# Fitting a minibinder to a bacterial secreted protein

A phenylalanine sits on one strand of our target, a secreted protein from Gammaproteobacteria, with lysines close by and a heavily charged helix alongside. The candidate partner is a 79-residue minibinder with two helices joined by a loop. Every structure and outcome here is computed, and none has been measured.

The target sequence: MTAGGIPFTGNGARLSPGRALLCGLALLLCGGEALARQLPSDMLVGFVASAQYPVITLKKPKQSLLRSVLTLGLGKKTVSYSVAPSVRIRTAQNLFIVYGRMPQLKGSFVGLKSDNNGQVKQIWELTEKEALDYVRRPDARFPQ

The starting binder: DKLLIIIIKYIETLKAINELDNLFNQMFNFLKNAAERGEDELSEEDKEEYRKLKQAIKDKIEEVETLIKDLIITIIILA

This is the structural model for those sequences.
Amino acid sequence: MTAGGIPFTGNGARLSPGRALLCGLALLLCGGEALARQLPSDMLVGFVASAQYPVITLKKPKQSLLRSVLTLGLGKKTVSYSVAPSVRIRTAQNLFIVYGRMPQLKGSFVGLKSDNNGQVKQIWELTEKEALDYVRRPDARFPQ
Amino acid sequence: DKLLIIIIKYIETLKAINELDNLFNQMFNFLKNAAERGEDELSEEDKEEYRKLKQAIKDKIEEVETLIKDLIITIIILA
């Protein structure tokens, strides 16, 4: 009973097959922007304390007040990573930058993807939403 | 004396590093608290707070870098 006269009243209980398909296609087209960029699933994520090729230094998450008291704040709270010369760096606006501009990442929340040699091959500057989504993940990886 | 100058600059540098660490922890806790509230996106008020914290972190990083450079220069000159 769906030919030509398909009612369009917005009730969601029963949609004609044609309108359901069109709504599905529209959502898929719009959903591309909602899924804007695909972040690697296995990234090491952290705040950049310093960044200058060939090194990027991330802040460790602080988990122990006792450890901070015992070291009087003198302990190193960062981890440094070696960056490959072929590194691909994407800003929060999804623009590539050359490794000479790595210092602009200071204070940003980034994700790192390393190669098989342990050198960082990809650096992603995260947006606020991406940072929020990543912190929510139960499998989130942070510098140790 | 020259050694005293180095010690004072060292202490100033450590203080700034600790302040930077506190700012990083504030930002991390801010994001965790927002995530625990179950929001899909930060509110506009929360986005503004995020931007303020990010700028404060960037400013403190520059302060720390300057203090480290000054400390190193002072050590080289006095050595």
């Amino acid at each position: 009973m769906t030919a030509g006269g398909i009612p369009f009243t917005g009730n969601g209980a029963r949609l004609s097959p044609g309108r359901a398909l069109l709504c599905g296609l529209a959502l898929l087209l719009c959903g591309g922007e909602a899924l804007a960029r695909q972040l690697p699933s296995d990234m090491l994520v952290g705040f950049v304390a310093s960044a200058q090729y060939p090194v990027i230094t991330l802040k460790k998450p602080k988990q122990s007040l006792l450890r901070s008291v015992l070291t009087l704040g003198l302990g190193k709270k960062t981890v440094s990573y070696s960056v490959a010369p072929s590194v691909r760096i994407r800003t929060a606006q999804n623009l590539f930058i050359v490794y000479g501009r790595m210092p602009q990442l200071k204070g940003s929340f980034v994700g790192l993807k390393s190669d098989n040699n342990g050198q960082v091959k990809q650096i992603w500057e995260l947006t606020e939403k991406e940072a929020l989504d990543y912190v929510r993940r139960p499998d989130a990886r942070f510098p140790q | 004396d020259k050694l005293l100058i180095i010690i004072i600059k060292y202490i100033e540098t450590l203080k700034a590093i600790n302040e930077l660490d506190n700012l990083f922890n504030q930002m991390f806790n801010f994001l965790k608290n927002a995530a625990e509230r179950g929001e899909d996106e930060l509110s506009e008020e929360d986005k503004e707070e995020y931007r303020k914290l990010k700028q404060a972190i960037k400013d403190k990083i520059e302060e720390v870098e300057t203090l480290i450079k000054d400390l190193i220069i002072t050590i080289i000159i006095l050595a």

Each trial mutates the parent sequence, meaning the best design so far, and is compared with it. The first parent has no reliably predicted position on the target.

## The faces of the two helices

Are methionine in place of the binder's Phe24 and tryptophan in place of its Ala35 harmful or helpful? Harmful, the prediction suggests. The first helix trades one ring for a flexible chain and gains a bulky ring further along. Neither version docks convincingly, so contacts cannot explain the loss.

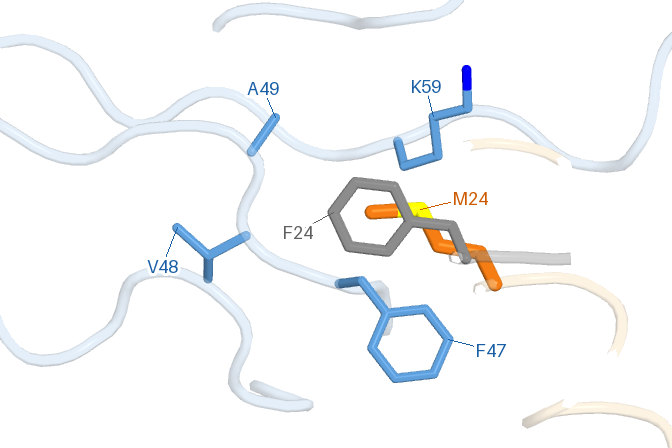
Methionine in place of Phe24 near target Phe47, Val48, Ala49 and Lys59, with the old side chain gray, the new one orange and the target's residues blue. These views use one predicted model apiece and draw its polar contacts as dashes; the text goes by what most predictions agree on, which may be fewer bonds.

Is binding impaired by arginine in place of Leu31 and isoleucine in place of Glu65? Yes, it is predicted to suffer. The first helix gains a charge and the second loses one, but with the pose uncertain, neither mutation can be singled out.

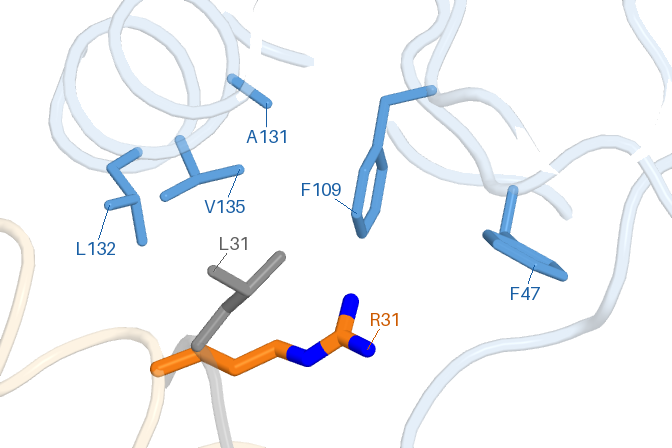
Arginine in place of Leu31, with target Phe47, Phe109, Ala131, Leu132 and Val135.

Do phenylalanine in place of Leu14 and aspartate in place of Glu41 make this a better binder? No, it is computed to be about the same. The first-helix position stays hydrophobic, the loop position stays acidic, and the docking stays unresolved. The parent is kept.

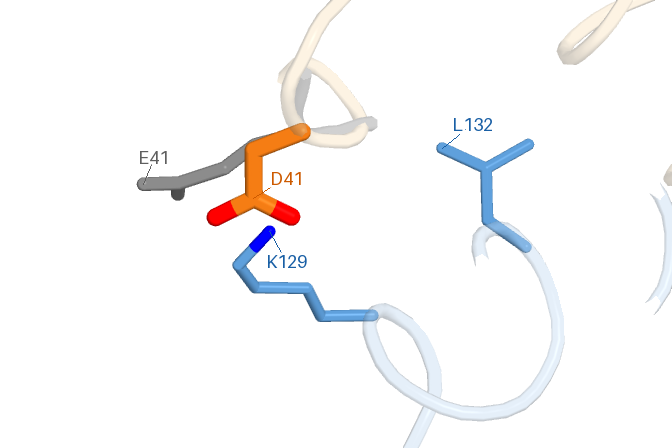
Aspartate in place of Glu41, with target Lys129 and Leu132.

Is histidine in place of Tyr50 harmful or helpful? Harmful, according to the model. This lone mutation puts a smaller, more polar ring on the second helix. Lost hydrophobic surface may matter, though there are no dependable contacts to confirm it.

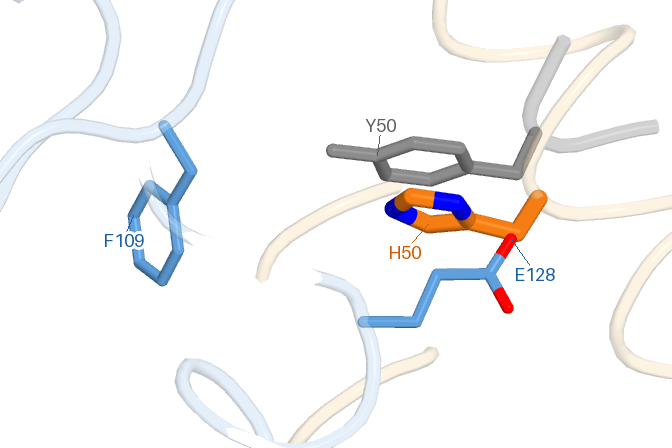
Histidine in place of Tyr50, with target Phe109 and Glu128.

Is binding impaired by aspartate in place of Leu31? Yes, predicted binding declines. Charges of both signs have now fared poorly here, this one unaccompanied. The position may need a hydrophobic side chain, though the pose is too uncertain to show why.

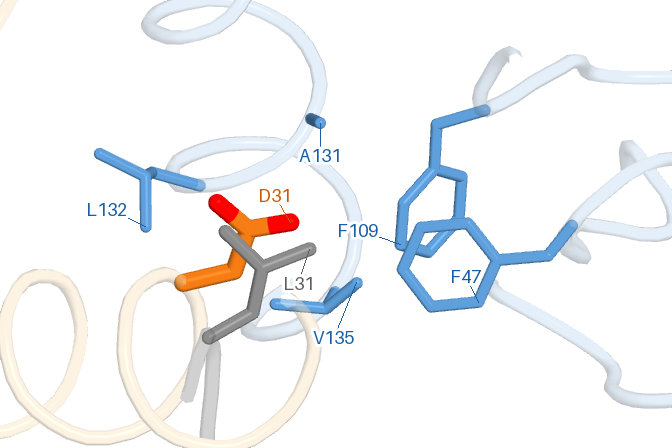
Aspartate in place of Leu31, with target Phe47, Phe109, Ala131, Leu132 and Val135.

Do glutamate in place of Phe24 and aspartate in place of Asn25 make a better binder? No, a worse one in the prediction. Two adjacent acids replace a ring and a neutral amide on the first helix. Burying them could be costly, but no trustworthy pose supports that guess.

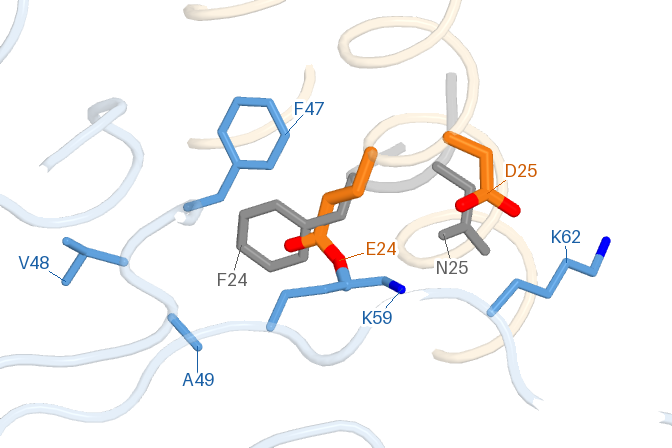
Glutamate in place of Phe24 and aspartate in place of Asn25, with target Phe47, Val48, Ala49, Lys59 and Lys62.

Are methionine in place of Glu41 and glutamine in place of Glu65 harmful or helpful? Harmful, as modelled. The loop and the second helix each lose a negative charge. Both pairs that remove Glu65 have done worse, but neither isolates it or yields reliable contacts.

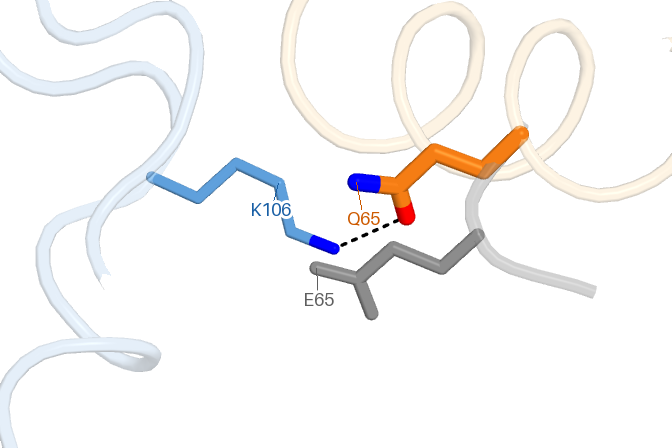
Glutamine in place of Glu65, with target Lys106.

Is binding impaired by histidine in place of Phe24 and tyrosine in place of the loop's Glu39? Yes, it is expected to weaken, with the docking still unsettled. Methionine, glutamate and histidine have all accompanied losses at position 24. That hints at a preference for phenylalanine, although each came with a second mutation.

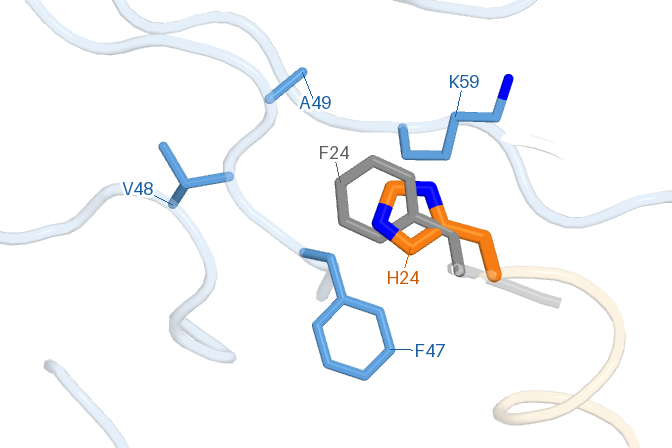
Histidine in place of Phe24, with target Phe47, Val48, Ala49 and Lys59.

Do lysine in place of Ala35 and leucine in place of Lys58 improve the binder? No, the model makes it worse. The first helix gains a long, charged side chain while the second swaps one for a hydrocarbon. Like tryptophan, lysine may be too large for position 35, but both were paired mutations in doubtful poses.

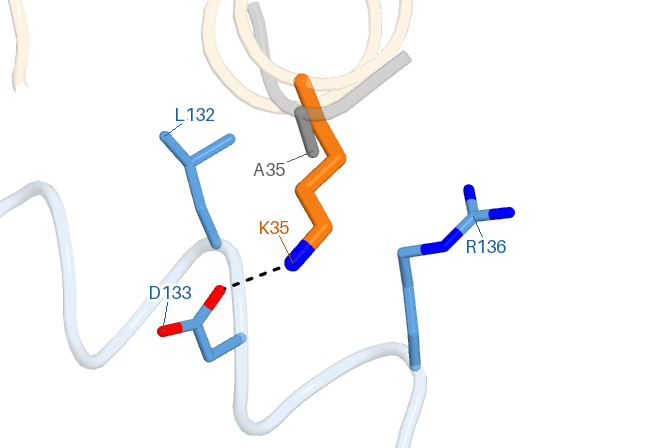
Lysine in place of Ala35 near target Leu132, Asp133 and Arg136, with the old binder laid onto the new pose.

Are proline in place of Gly38 and phenylalanine in place of Tyr50 harmful or helpful? Harmful, by prediction. Proline restricts the loop's backbone, while phenylalanine removes a hydroxyl from the second helix. Without a credible pose the cause stays open, and the starting binder remains the parent.

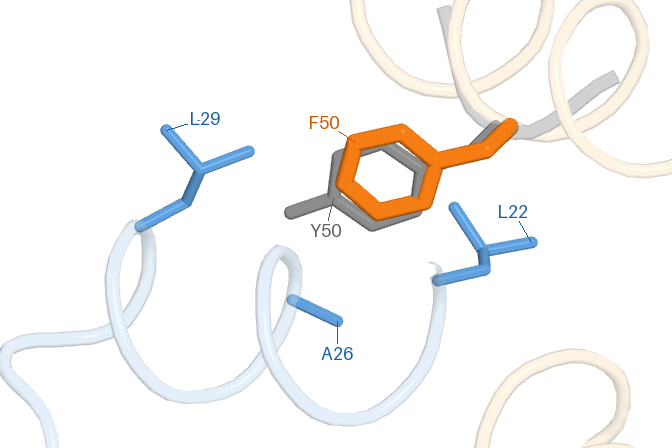
Phenylalanine in place of Tyr50 near target Leu22, Ala26 and Leu29, with the old binder laid onto the new pose.

## The connecting loop and the first helix

Is binding impaired by aspartate in place of Asn29 and glutamate in place of Asp40? Not at all; it is predicted to improve, and the binder now takes up a defined position. Asp29, on the first helix, makes no consistent contact, while the loop's Glu40 grazes target Lys129, Leu132, Asp133 and Arg136.

Glutamate's extra carbon may bring its charge nearer the lysine and arginine, but such light contact explains little, and the credit cannot be divided. Both mutations enter the parent sequence.

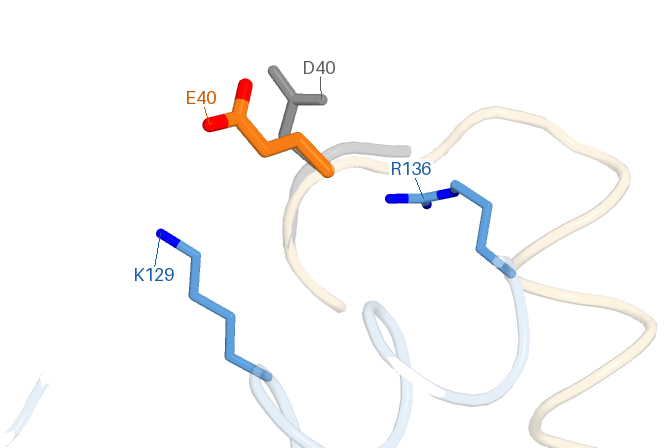
Glutamate in place of Asp40, with target Lys129 and Arg136.

Does phenylalanine in place of Leu42 make this a better binder? No, a worse one, the calculation says. The parent's leucine rests against Glu128 and Leu132 on the target's helix, and with phenylalanine the pose becomes uncertain again. A broad, rigid ring probably fits poorly where the branched chain sat.

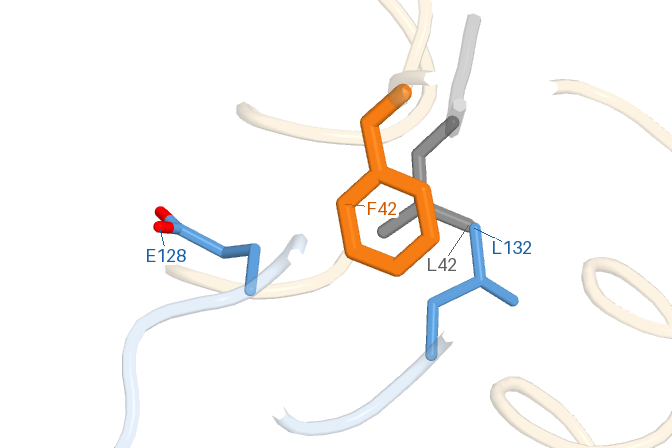
Phenylalanine in place of Leu42, with target Glu128 and Leu132.

Is aspartate in place of Asn18, together with phenylalanine in place of Leu42, harmful or helpful? Harmful, in the model. Asn18, on the first helix, just brushes target Lys77 in the parent, so an acid might seem suitable. But the defined pose disappears, as it does with Phe42 alone, leaving aspartate's own effect unknown. The parent keeps Asn18 and Leu42.

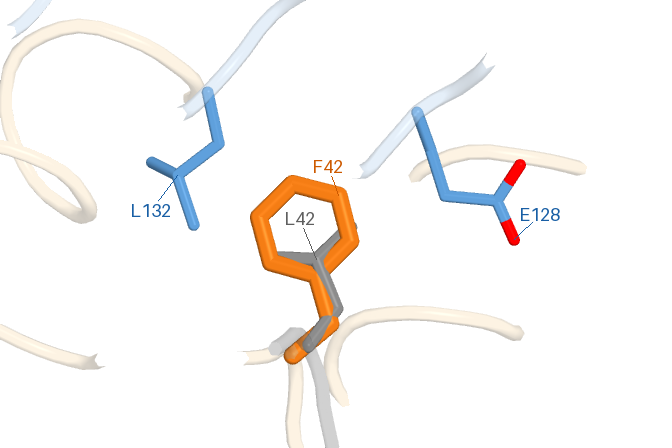
Phenylalanine in place of Leu42, with target Glu128 and Leu132.

## The second helix

Is binding impaired by arginine in place of the binder's Lys47? No, predicted binding is preserved at about the same level. Lysine only skims target Glu128, whereas arginine forms a salt bridge with it, and binder Glu65 comes to rest against target Lys106. An exposed ion pair may earn little because water competes for both charges. The parent is unchanged.

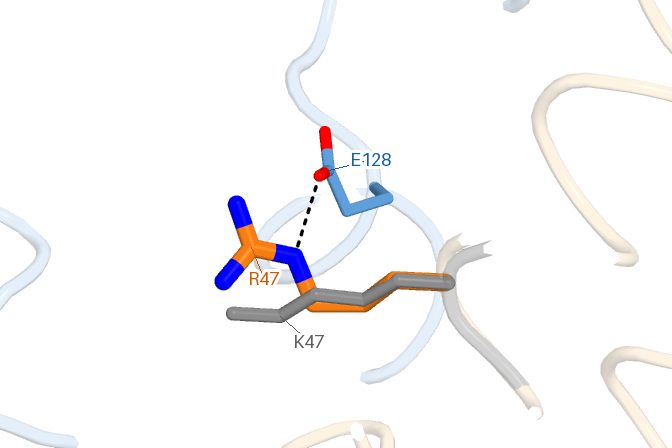
Arginine in place of Lys47 near target Glu128, with the old binder laid onto the new pose.

Do leucine in place of Lys47 and alanine in place of Ile57 make a better binder? Yes, a far better one in the prediction. Leucine lies against target Glu128, which lysine hardly reached, plausibly covering the hydrocarbon part of that side chain. Alanine gives up isoleucine's faint contact with target Gly107, and binder Phe24 now settles against that glycine.

Trimming position 57 may let the first helix sit closer, though neither mutation is tested alone. Both are carried forward.

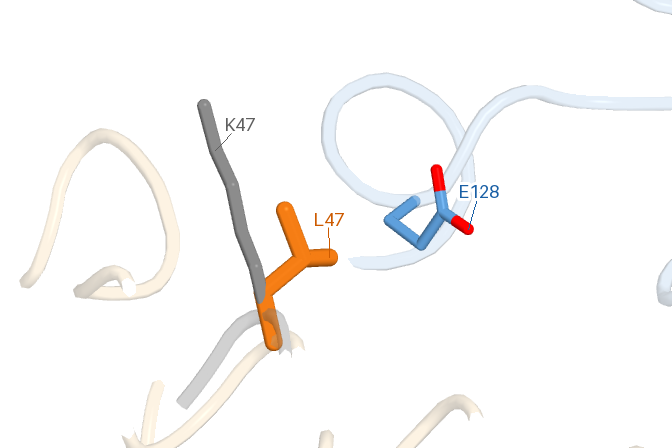
Leucine in place of Lys47, with target Glu128.

Is lysine in place of Glu44 harmful or helpful? Helpful, the model indicates. Neither side chain makes lasting contact with the target, so direct interactions do not explain the gain. Elsewhere, binder Asp29 acquires a salt bridge with target Lys62, suggesting that the charge reversal subtly shifts the pose. Lys44 stays.

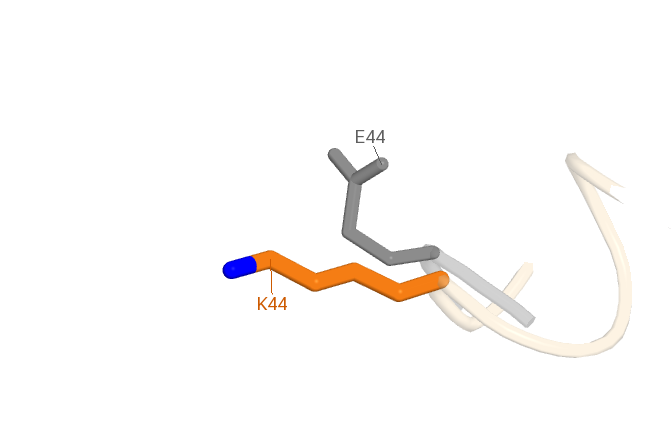
Lysine in place of Glu44, with no target residue close enough to be drawn.

## What this surface wants

That last design is the best overall, with a confidently modelled interface and far better predicted binding than the start. It carries Asp29, Glu40, Lys44, Leu47 and Ala57.

Its sequence: DKLLIIIIKYIETLKAINELDNLFNQMFDFLKNAAERGEEELSKEDLEEYRKLKQAAKDKIEEVETLIKDLIITIIILA

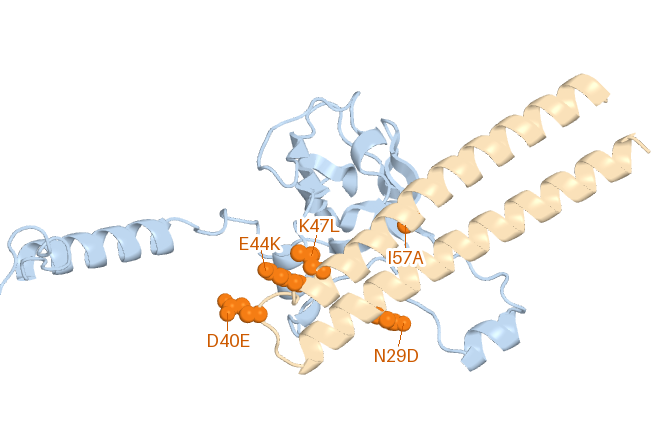
The whole final complex, with the target pale blue, the binder pale orange and the side chains that differ from the start as orange spheres.

The predictions favor a hydrophobic center built around target Phe47, which meets the binder's Phe24, Met27, Phe28 and Tyr50. Binder Phe24 also covers target Ala49, Lys59 and Gly107, while Phe28 reaches target Phe142. On the target's helix, Ala131 and Val135 receive binder Leu31, and Arg136 meets the small Ala35 and hydrogen-bonds to the backbone of Glu39.

Around that center, the models favor acids facing the target's lysines. Binder Asp21 pairs with Lys59 and Lys77, Asp29 with Lys62, and Glu65 with Lys106. Binder Asn25 adds a hydrogen bond to target Lys59, while Ile61 and Lys54 lean on target Lys106 and Ser108, respectively. Target Glu128 takes both packing, from Leu47 and Tyr50, and a salt bridge, from Arg51. Many of these binder positions are never varied, so their roles rest on the modelled structure alone.

The clearest things to avoid are aspartate at binder position 31, histidine at 50 and phenylalanine at 42, each unfavorable on its own. Paired mutations also caution against replacing Phe24 or Glu65, or enlarging Ala35. Along the second helix, the predictions favor lysine at 44 and leucine at 47 combined with a small residue at 57, over simply adding a salt bridge from position 47.